A binder for this site on a Streptomyces SRPBCC family protein faces mixed chemistry: strands that present hydrophobic and polar side chains side by side, bordered by loops bearing acidic, basic and aromatic groups. The starting design meets it with two helices of a 64-residue minibinder. None of these binders has been made or assayed; all structures and binding effects are computed.

Target sequence: MYTPPARRVNFIFVPPEDDAGAWNFRMDDFTQRLQNGFPGAWLQDEGRTGPRGAETFAFEIELDPGEWIEGLVTSPFENIASVTVEKATTREGACFAAWLRDIYVPTPDLVQFTTEFALGNGIDGQWPLPADGDADALAEVLQAHIDEVEELLGEEG

Starting binder sequence: LTARERERRKKQARLRELYREEAEISRRIDNDDLPDEKAKQRARAKVIIIISEMLRVEKWLAAN

Co-folded model of the target and the binder:
């Protein structure tokens, strides 16, 4: 798109809306595999959050030397979680999404997403993450979502 | 009220709305008050998104 300071949003990655348990999520497995995928990952048990007491971990991972992003993983139901990367550009979000799609989830068609940008503006729904394509292709999908939200709000980038 | 104070009150109101919404959806899940399994999965999907938003709002409030 254009190259002003890249918009930073919280990207919220989730399983398919009709099959929320599709990841067979386990926190001990996720945190282990995150550390394997991002050596030096920093993890912090945040305890339980919200009315359901959802198990929550904060994480920080290094995407490139000196480039860190923050995230949260929450699991309010057995086998079900969401994973959020916070204040991320589309490039940073796509880098993480590619790892999530290709490494963590059981098959590459099990990732959907939204953003705090959409949710904070009353735009509901989950968008599909493509089951294929590299991080650049994923970044285009994430940017298209942002552009769609901006268009619905009358914003132009 | 200052602009920051207005924004803080808006966030607090939003947090209360999210808490109410999650609790009601959770009540329906826990009481098996949904018509079928797909409805249950969609309700669970909604809860995980609401909790993500609650955490963001709580984080803003703690910093401001």
């Amino acid at each position: 798109m254009y190259t002003p300071p890249a918009r930073r949003v919280n990207f919220i990655f989730v399983p398919p809306e009709d099959d929320a348990g599709a990841w067979n999520f386990r926190m001990d497995d996720f945190t282990q595999r995150l550390q394997n995928g991002f050596p030096g990952a920093w993890l912090q048990d945040e305890g339980r959050t919200g009315p359901r007491g959802a198990e929550t971990f904060a994480f920080e991972i290094e995407l490139d030397p000196g480039e860190w992003i923050e995230g949260l993983v929450t699991s309010p139901f057995e086998n079900i979680a969401s994973v959020t990367v916070e204040k991320a550009t589309t490039r940073e979000g796509a880098c993480f999404a590619a790892w999530l799609r290709d490494i963590y989830v059981p098959t590459p068609d099990l990732v959907q997403f939204t953003t705090e940008f959409a949710l904070g503006n009353g735009i509901d729904g989950q968008w599909p993450l493509p089951a294929d394509g590299d991080a650049d292709a994923l970044a285009e999908v994430l940017q298209a979502h942002i552009d769609e939200v901006e268009e619905l709000l009358g914003e132009e980038g | 009220l200052t602009a920051r104070e207005r924004e803080r009150r808006k966030k607090q109101a939003r947090l209360r709305e999210l808490y109410r919404e999650e609790a009601e959806i959770s009540r329906r899940i826990d009481n098996d008050d949904l018509p079928d399994e797909k409805a249950k999965q969609r309700a669970r999907a909604k809860v995980i998104i609401i909790i993500s938003e609650m955490l963001r709002v709580e984080k803003w409030l703690a910093a401001n």

Each step makes substitutions in the template, meaning the best design so far, and is judged against it.

## Step 1: Q41F

Is the Q41F variant a stronger binder?

Prediction: No, it is weaker. On the binder's second helix, Gln41 lies against target Asp18 and Asp19 and hydrogen-bonds to the Ala20 backbone. Phenylalanine still meets the aspartates but cannot make that bond, and its nonpolar ring probably suits the acidic loop poorly. Gln41 stays.

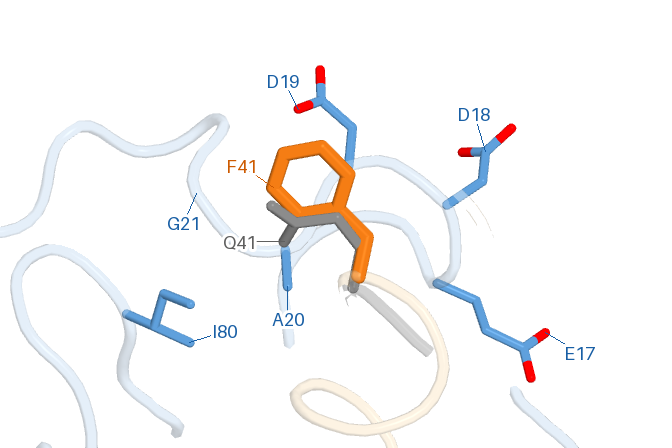
Q41F beside target Asp18, Asp19 and Ala20, with the old side chain gray, the new one orange and target residues blue. Here and below, any dashes link polar atoms that lie close in one sampled model; the text counts only contacts that most of the models share.

## Step 2: E22M/A45K

Is E22M/A45K expected to keep, gain or lose binding?

Prediction: It is likely to lose a great deal. Binder Met22 retains the glutamate's contacts with target Pro51 and Arg52. Binder Ala45 touches only target Glu17, whereas lysine also reaches Val14 and hydrogen-bonds to Gln126. Elsewhere, binder Arg56 loses its salt bridge to target Glu116. Neither substitution can be blamed alone, and both are dropped.

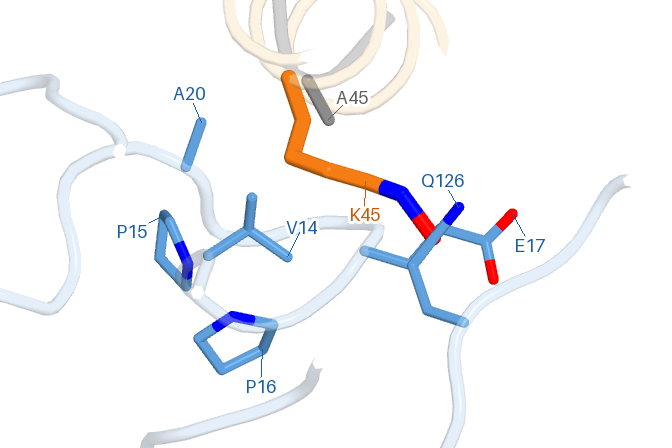
A45K among target Val14, Glu17 and Gln126.

## Step 3: A45N

What is the verdict on A45N: tighter, looser or the same binding?

Prediction: Tighter. Asparagine keeps the alanine's contact with target Glu17, adds Ala20, and hydrogen-bonds to Gln126 and the backbone of Pro15 and Pro16. A compact amide seems well suited to the loop's backbone groups, which a methyl cannot satisfy. A45N enters the template.

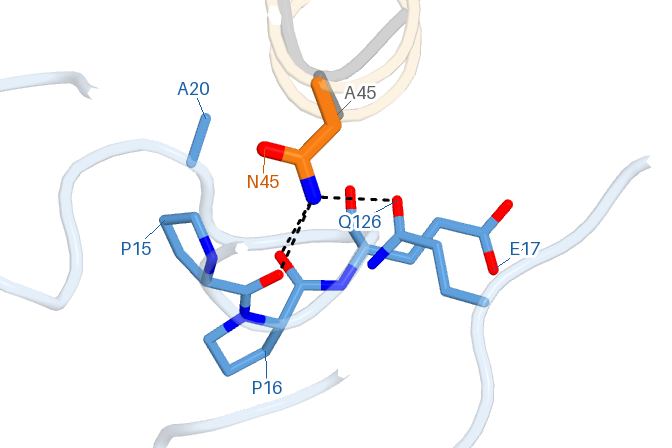
A45N with target Pro15, Pro16, Glu17, Ala20 and Gln126.

## Step 4: I51F

Would I51F be a step backward for this binder?

Prediction: No, more like standing still. Binder Ile51 rests against target Arg52 and Pro76, and phenylalanine extends that footprint to Gly50, Pro51 and Ala54. The wider coverage brings no evident benefit, so the template keeps Ile51.

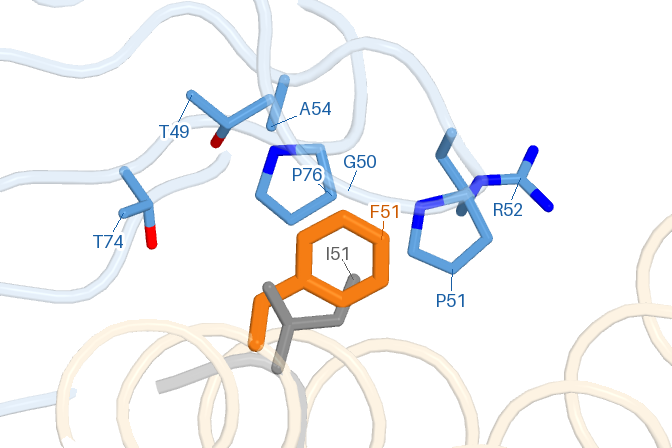
I51F near target Gly50, Pro51, Arg52, Ala54 and Pro76.

## Step 5: I49V

Relative to the template, is the I49V variant a tighter or a looser binder?

Prediction: Looser. Binder Ile49 spans target Val14, Thr114, Leu119 and Gln126, while valine, one carbon smaller, reaches only Leu119. The loss probably reflects poorer filling of this partly hydrophobic patch. Ile49 stays.

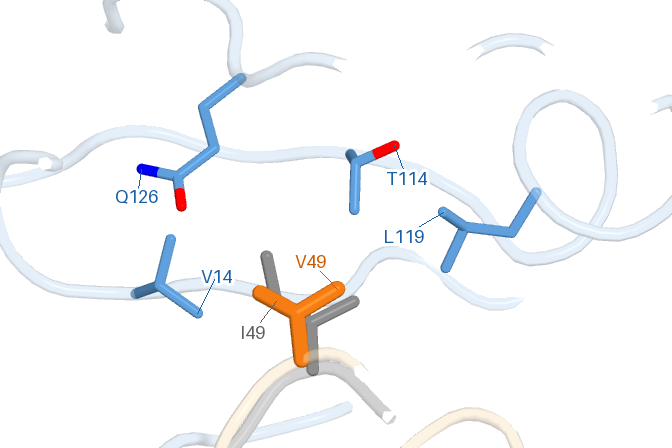
I49V among target Val14, Thr114, Leu119 and Gln126.

## Step 6: Y19K/R42K

Is Y19K/R42K likely to strengthen binding?

Prediction: No, it is probably neutral. On the binder's first helix, Tyr19 leans on target Pro51, and its lysine replacement finds no lasting partner. Binder Lys42 preserves the arginine's charge and its contacts with target Glu17 and Asp18. The tyrosine contact appears dispensable here, but the template is unchanged.

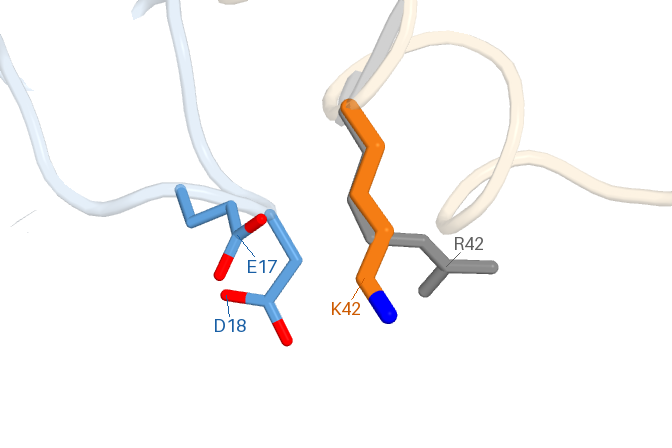
R42K beside target Glu17 and Asp18.

## Step 7: S26Y

Is the S26Y variant a stronger binder?

Prediction: No, it is a weaker one. Binder Ser26, on the first helix, hydrogen-bonds to target Arg52. Tyrosine gives up that bond and lies against Arg52 and Phe77, suggesting that a small, well-placed hydroxyl is worth more here than added surface. Ser26 remains.

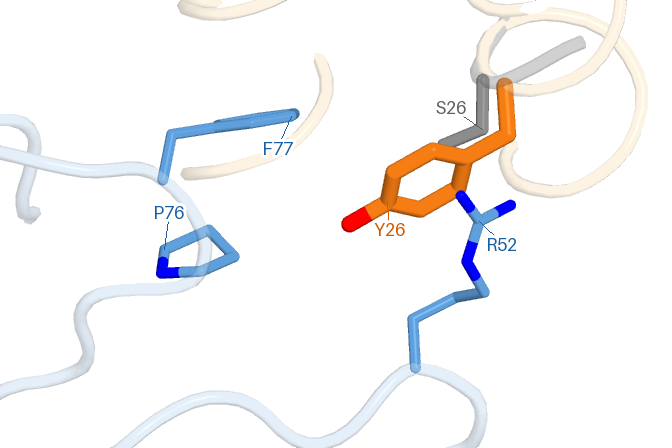
S26Y with target Arg52, Pro76 and Phe77.

## Step 8: Q41D/S52A

Should Q41D/S52A be expected to keep, gain or lose binding?

Prediction: It is likely to gain. Binder Asp41 keeps the hydrogen bond to the target's Ala20 backbone and adds contact with that residue, though it sits near the like charge of Asp19. Binder position 52 trades a hydrogen bond to target Thr84 for nonpolar contact with Ile12, a plausible partner for alanine. This step cannot separate the two effects, and both substitutions join the template.

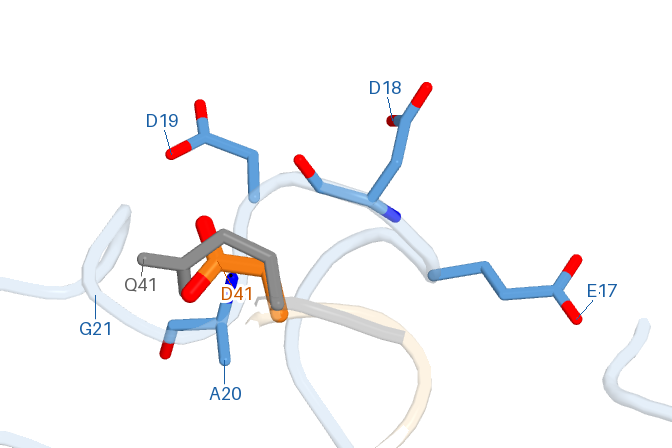
Q41D alongside target Asp18, Asp19 and Ala20.

## Step 9: D41V

What is the verdict on D41V: tighter, looser or unchanged?

Prediction: Much looser. Valine stays against target Asp18 and Asp19 but loses both the contact and the hydrogen bond with Ala20. Binder Lys38 and Arg42 also lose contacts with this loop. As with phenylalanine, a nonpolar group seems a poor match here, even though it removes a charge repulsion. Asp41 stays.

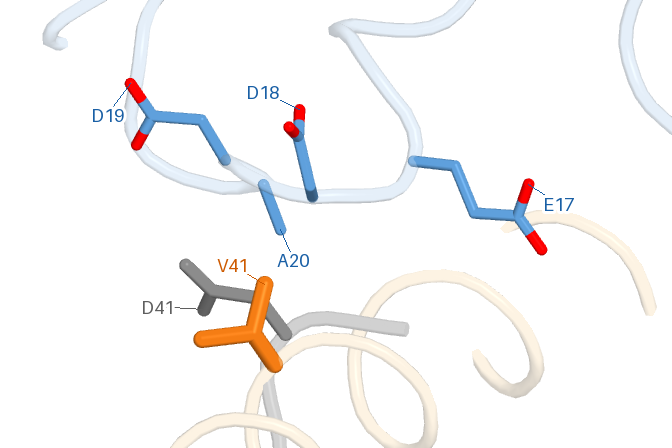
D41V facing target Glu17, Asp18, Asp19 and Ala20.

## Step 10: R44I

Would R44I set this binder back?

Prediction: No, it holds its ground. Like binder Arg44, isoleucine touches target Phe77 and Ile80, and it adds Ala20, while binder Asp41 loses its hydrogen bond to that residue. Arginine's hydrocarbon stretch may matter more here than its charge. The template keeps Arg44.

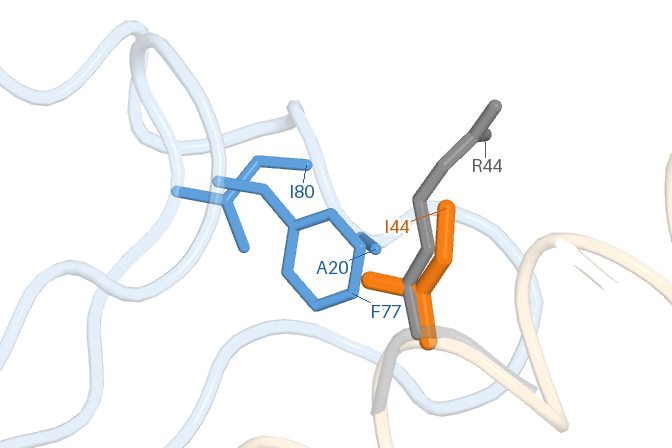
R44I near target Ala20, Phe77 and Ile80.

## Step 11: R56L

Compared with the template, does the R56L variant bind more tightly or more loosely?

Prediction: More tightly. In the template, binder Arg56 touches target Asn10 and Glu116 without forming a salt bridge. Leucine keeps these neighbors and adds Ile12, Thr84 and Glu86, probably fitting the strand surface better. Binder Lys11 also gains a salt bridge to target Glu116, while binder Asp41 loses its hydrogen bond to the loop. R56L is carried forward.

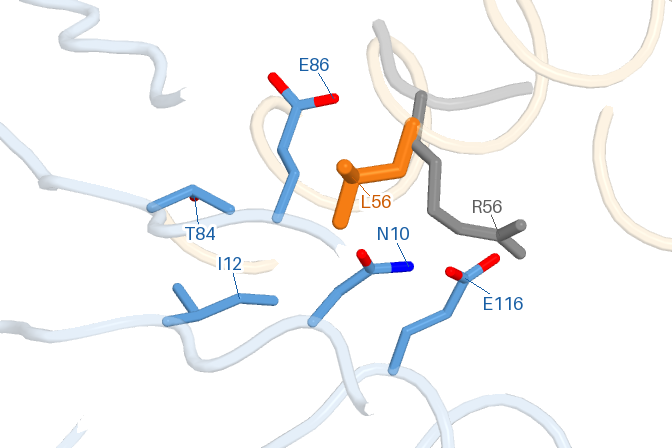
R56L among target Asn10, Ile12, Thr84, Glu86 and Glu116.

## Step 12: E53I

Is E53I likely to strengthen binding?

Prediction: No, it probably makes little difference. Binder Glu53 touches target Leu119 and sits near the like-charged Glu116. Isoleucine removes that repulsion and contacts both residues and Ile12. However, binder Ile49 loses target Leu119 and binder Leu56 loses target Ile12, so gains and losses may cancel. Glu53 stays.

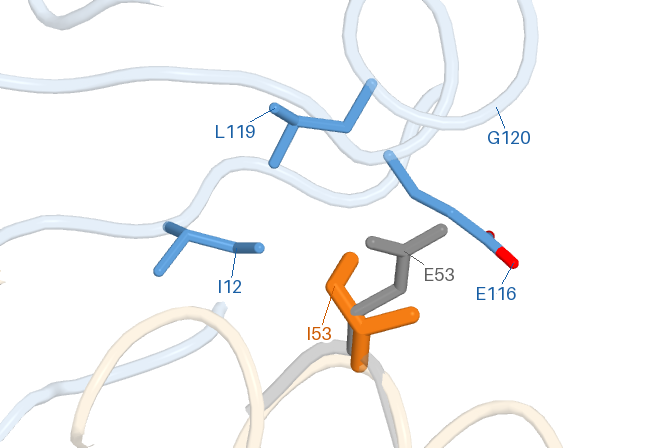
E53I with target Ile12, Glu116 and Leu119.

## Step 13: L55D

Is the L55D variant a stronger binder?

Prediction: No, it binds about as well. Binder Leu55 rests on target Thr74, whereas aspartate meets Leu72. Tolerance of a charge suggests that this position is partly exposed to water. The template retains Leu55.

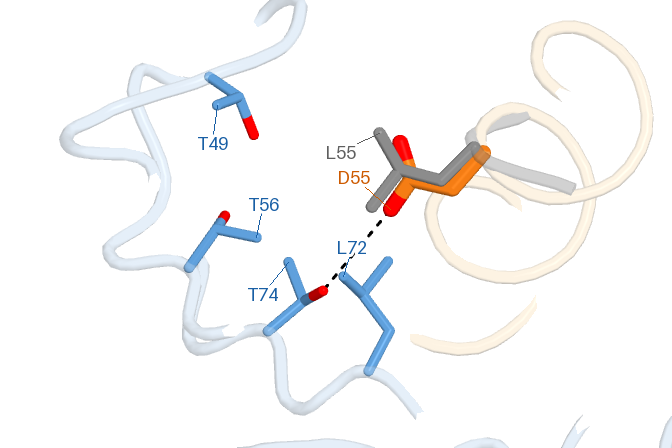
L55D near target Leu72 and Thr74.

## Step 14: K10M/I29V

Is the K10M/I29V variant expected to keep, gain or lose binding?

Prediction: It is likely to keep it. Binder Lys10 only grazes target Gly120 and Asn121, and methionine makes no persistent contact. Shortening binder Ile29 to valine leaves just a faint touch on target Phe77. Both first-helix positions seem peripheral, and neither substitution is adopted.

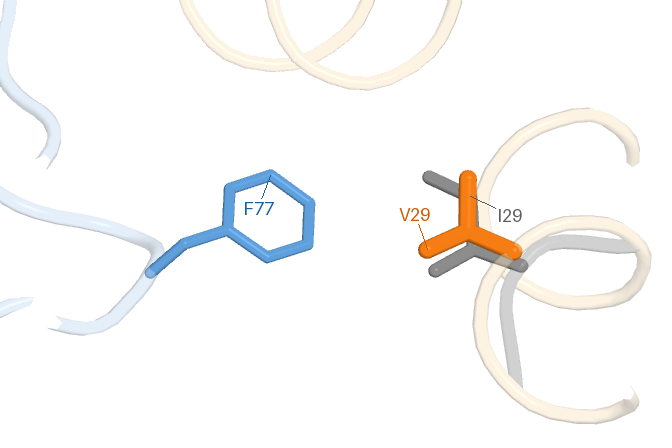
I29V beside target Phe77.

## Step 15: R42E

What is the verdict on R42E: tighter, looser or the same?

Prediction: The same. Binder Arg42 lies against target Glu17 and Asp18 and forms a salt bridge with the latter. Glutamate keeps the contacts but not the bridge, and binder Asn45 loses a hydrogen bond to the target's Glu17 backbone. The contacts do not explain why this charge reversal is tolerated. Arg42 stays.

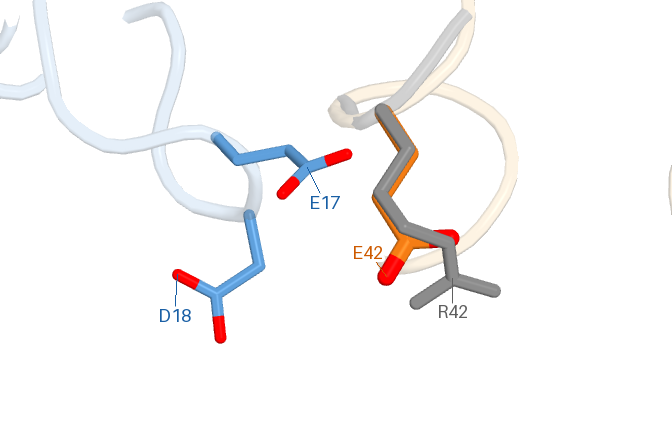
R42E next to target Glu17 and Asp18.

## Step 16: D41Q

Would D41Q be a step backward for this binder?

Prediction: No, binding stays about level. Glutamine keeps the contacts with target Asp18 and Asp19, removes the charge repulsion and hydrogen-bonds to the Ala20 backbone. The two polar residues look interchangeable, which points to S52A as the likelier source of the gain in step 8, although the template has since acquired R56L. Asp41 remains.

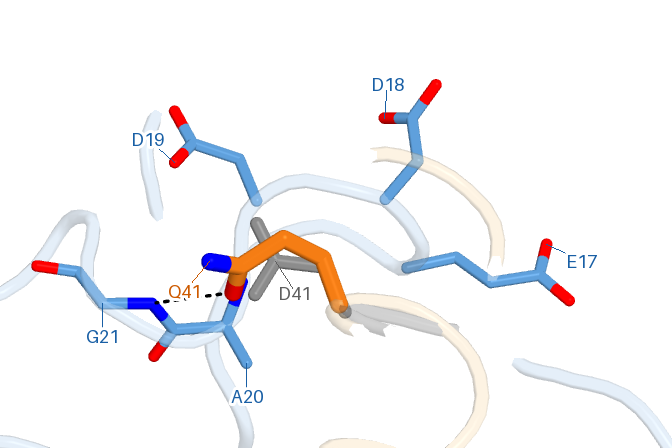
D41Q alongside target Asp18, Asp19 and Ala20.

## Step 17: K10R/R44K

Relative to the template, is K10R/R44K a tighter or a looser binder?

Prediction: Neither; its affinity roughly matches the template's. Binder Arg10 lacks even the lysine's slight contact with target Gly120 and Asn121. Binder Lys44 meets target Phe77 and Ile80 as arginine does, consistent with a role for the hydrocarbon stretch. Neither substitution is kept.

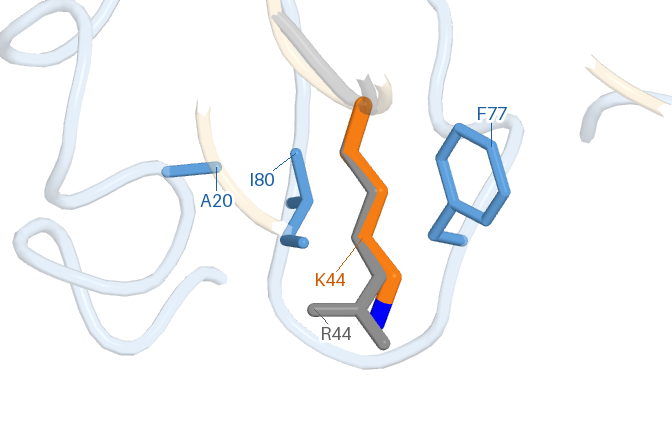
R44K with target Ala20, Phe77 and Ile80.

## Step 18: K10H/L55E

Is K10H/L55E likely to strengthen binding?

Prediction: No, it is probably neutral. Binder His10 merely brushes target Gly120. Binder Glu55 exchanges the leucine's contact with target Thr74 for one with Leu72 and a hydrogen bond to Thr49, which may only replace a bond to water. The template is unchanged.

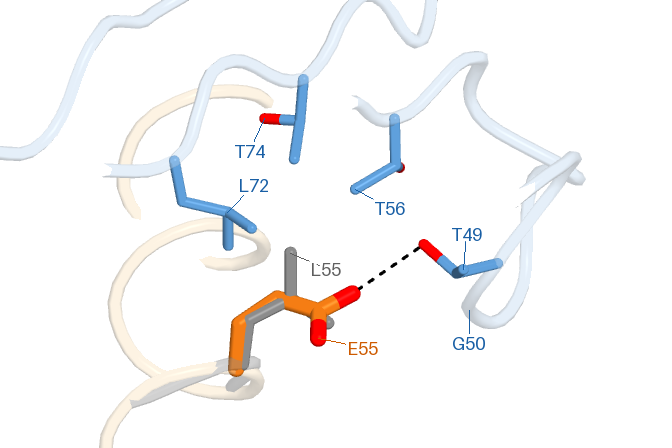
L55E near target Thr49, Leu72 and Thr74.

## The best design and what the target favors

The best design overall is the template from step 11, carrying Q41D/A45N/S52A/R56L. It is predicted to bind far better than the start, and its interface is modelled with confidence.

Final binder sequence: LTARERERRKKQARLRELYREEAEISRRIDNDDLPDEKAKDRARNKVIIIIAEMLLVEKWLAAN

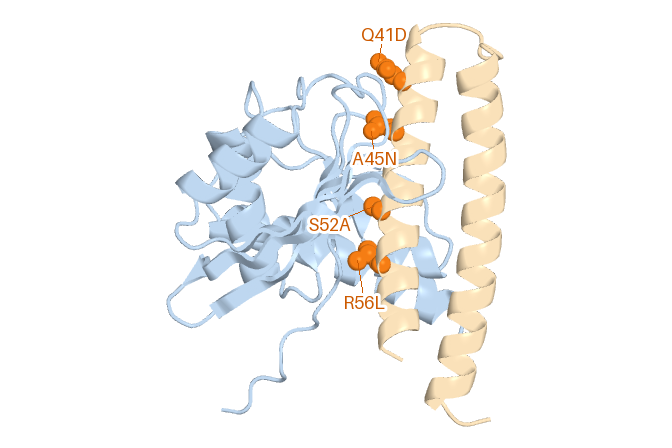
The final complex, with the target pale blue, the binder pale orange and the side chains of Q41D/A45N/S52A/R56L as orange spheres.

The predictions favor a binder whose second helix is polar where it meets the target's acidic loop and nonpolar around target Ile12 and Val14. At the loop, that means aspartate or glutamine at binder position 41 and asparagine at 45 to engage the backbone. Over the strands, it means isoleucine at 49, leucine at 56 and probably alanine at 52. On the first helix, serine at 26 is favored as a partner for target Arg52.

Other modelled contacts go untested by substitution. Binder Ile48 sits among target Val14, Pro76, Phe77 and Ile80, binder Asp30 forms a salt bridge with target Arg52, and binder Lys59 pairs with target Glu70 and Glu86.

The predictions argue against nonpolar residues at binder position 41, a shorter side chain at 49, a bulky ring at 26 and the E22M/A45K combination. Positions 10, 19, 29, 42, 44, 51, 53 and 55 accept the substitutions tried with little computed effect, so added contact or a better charge match is not by itself a reason to expect tighter binding.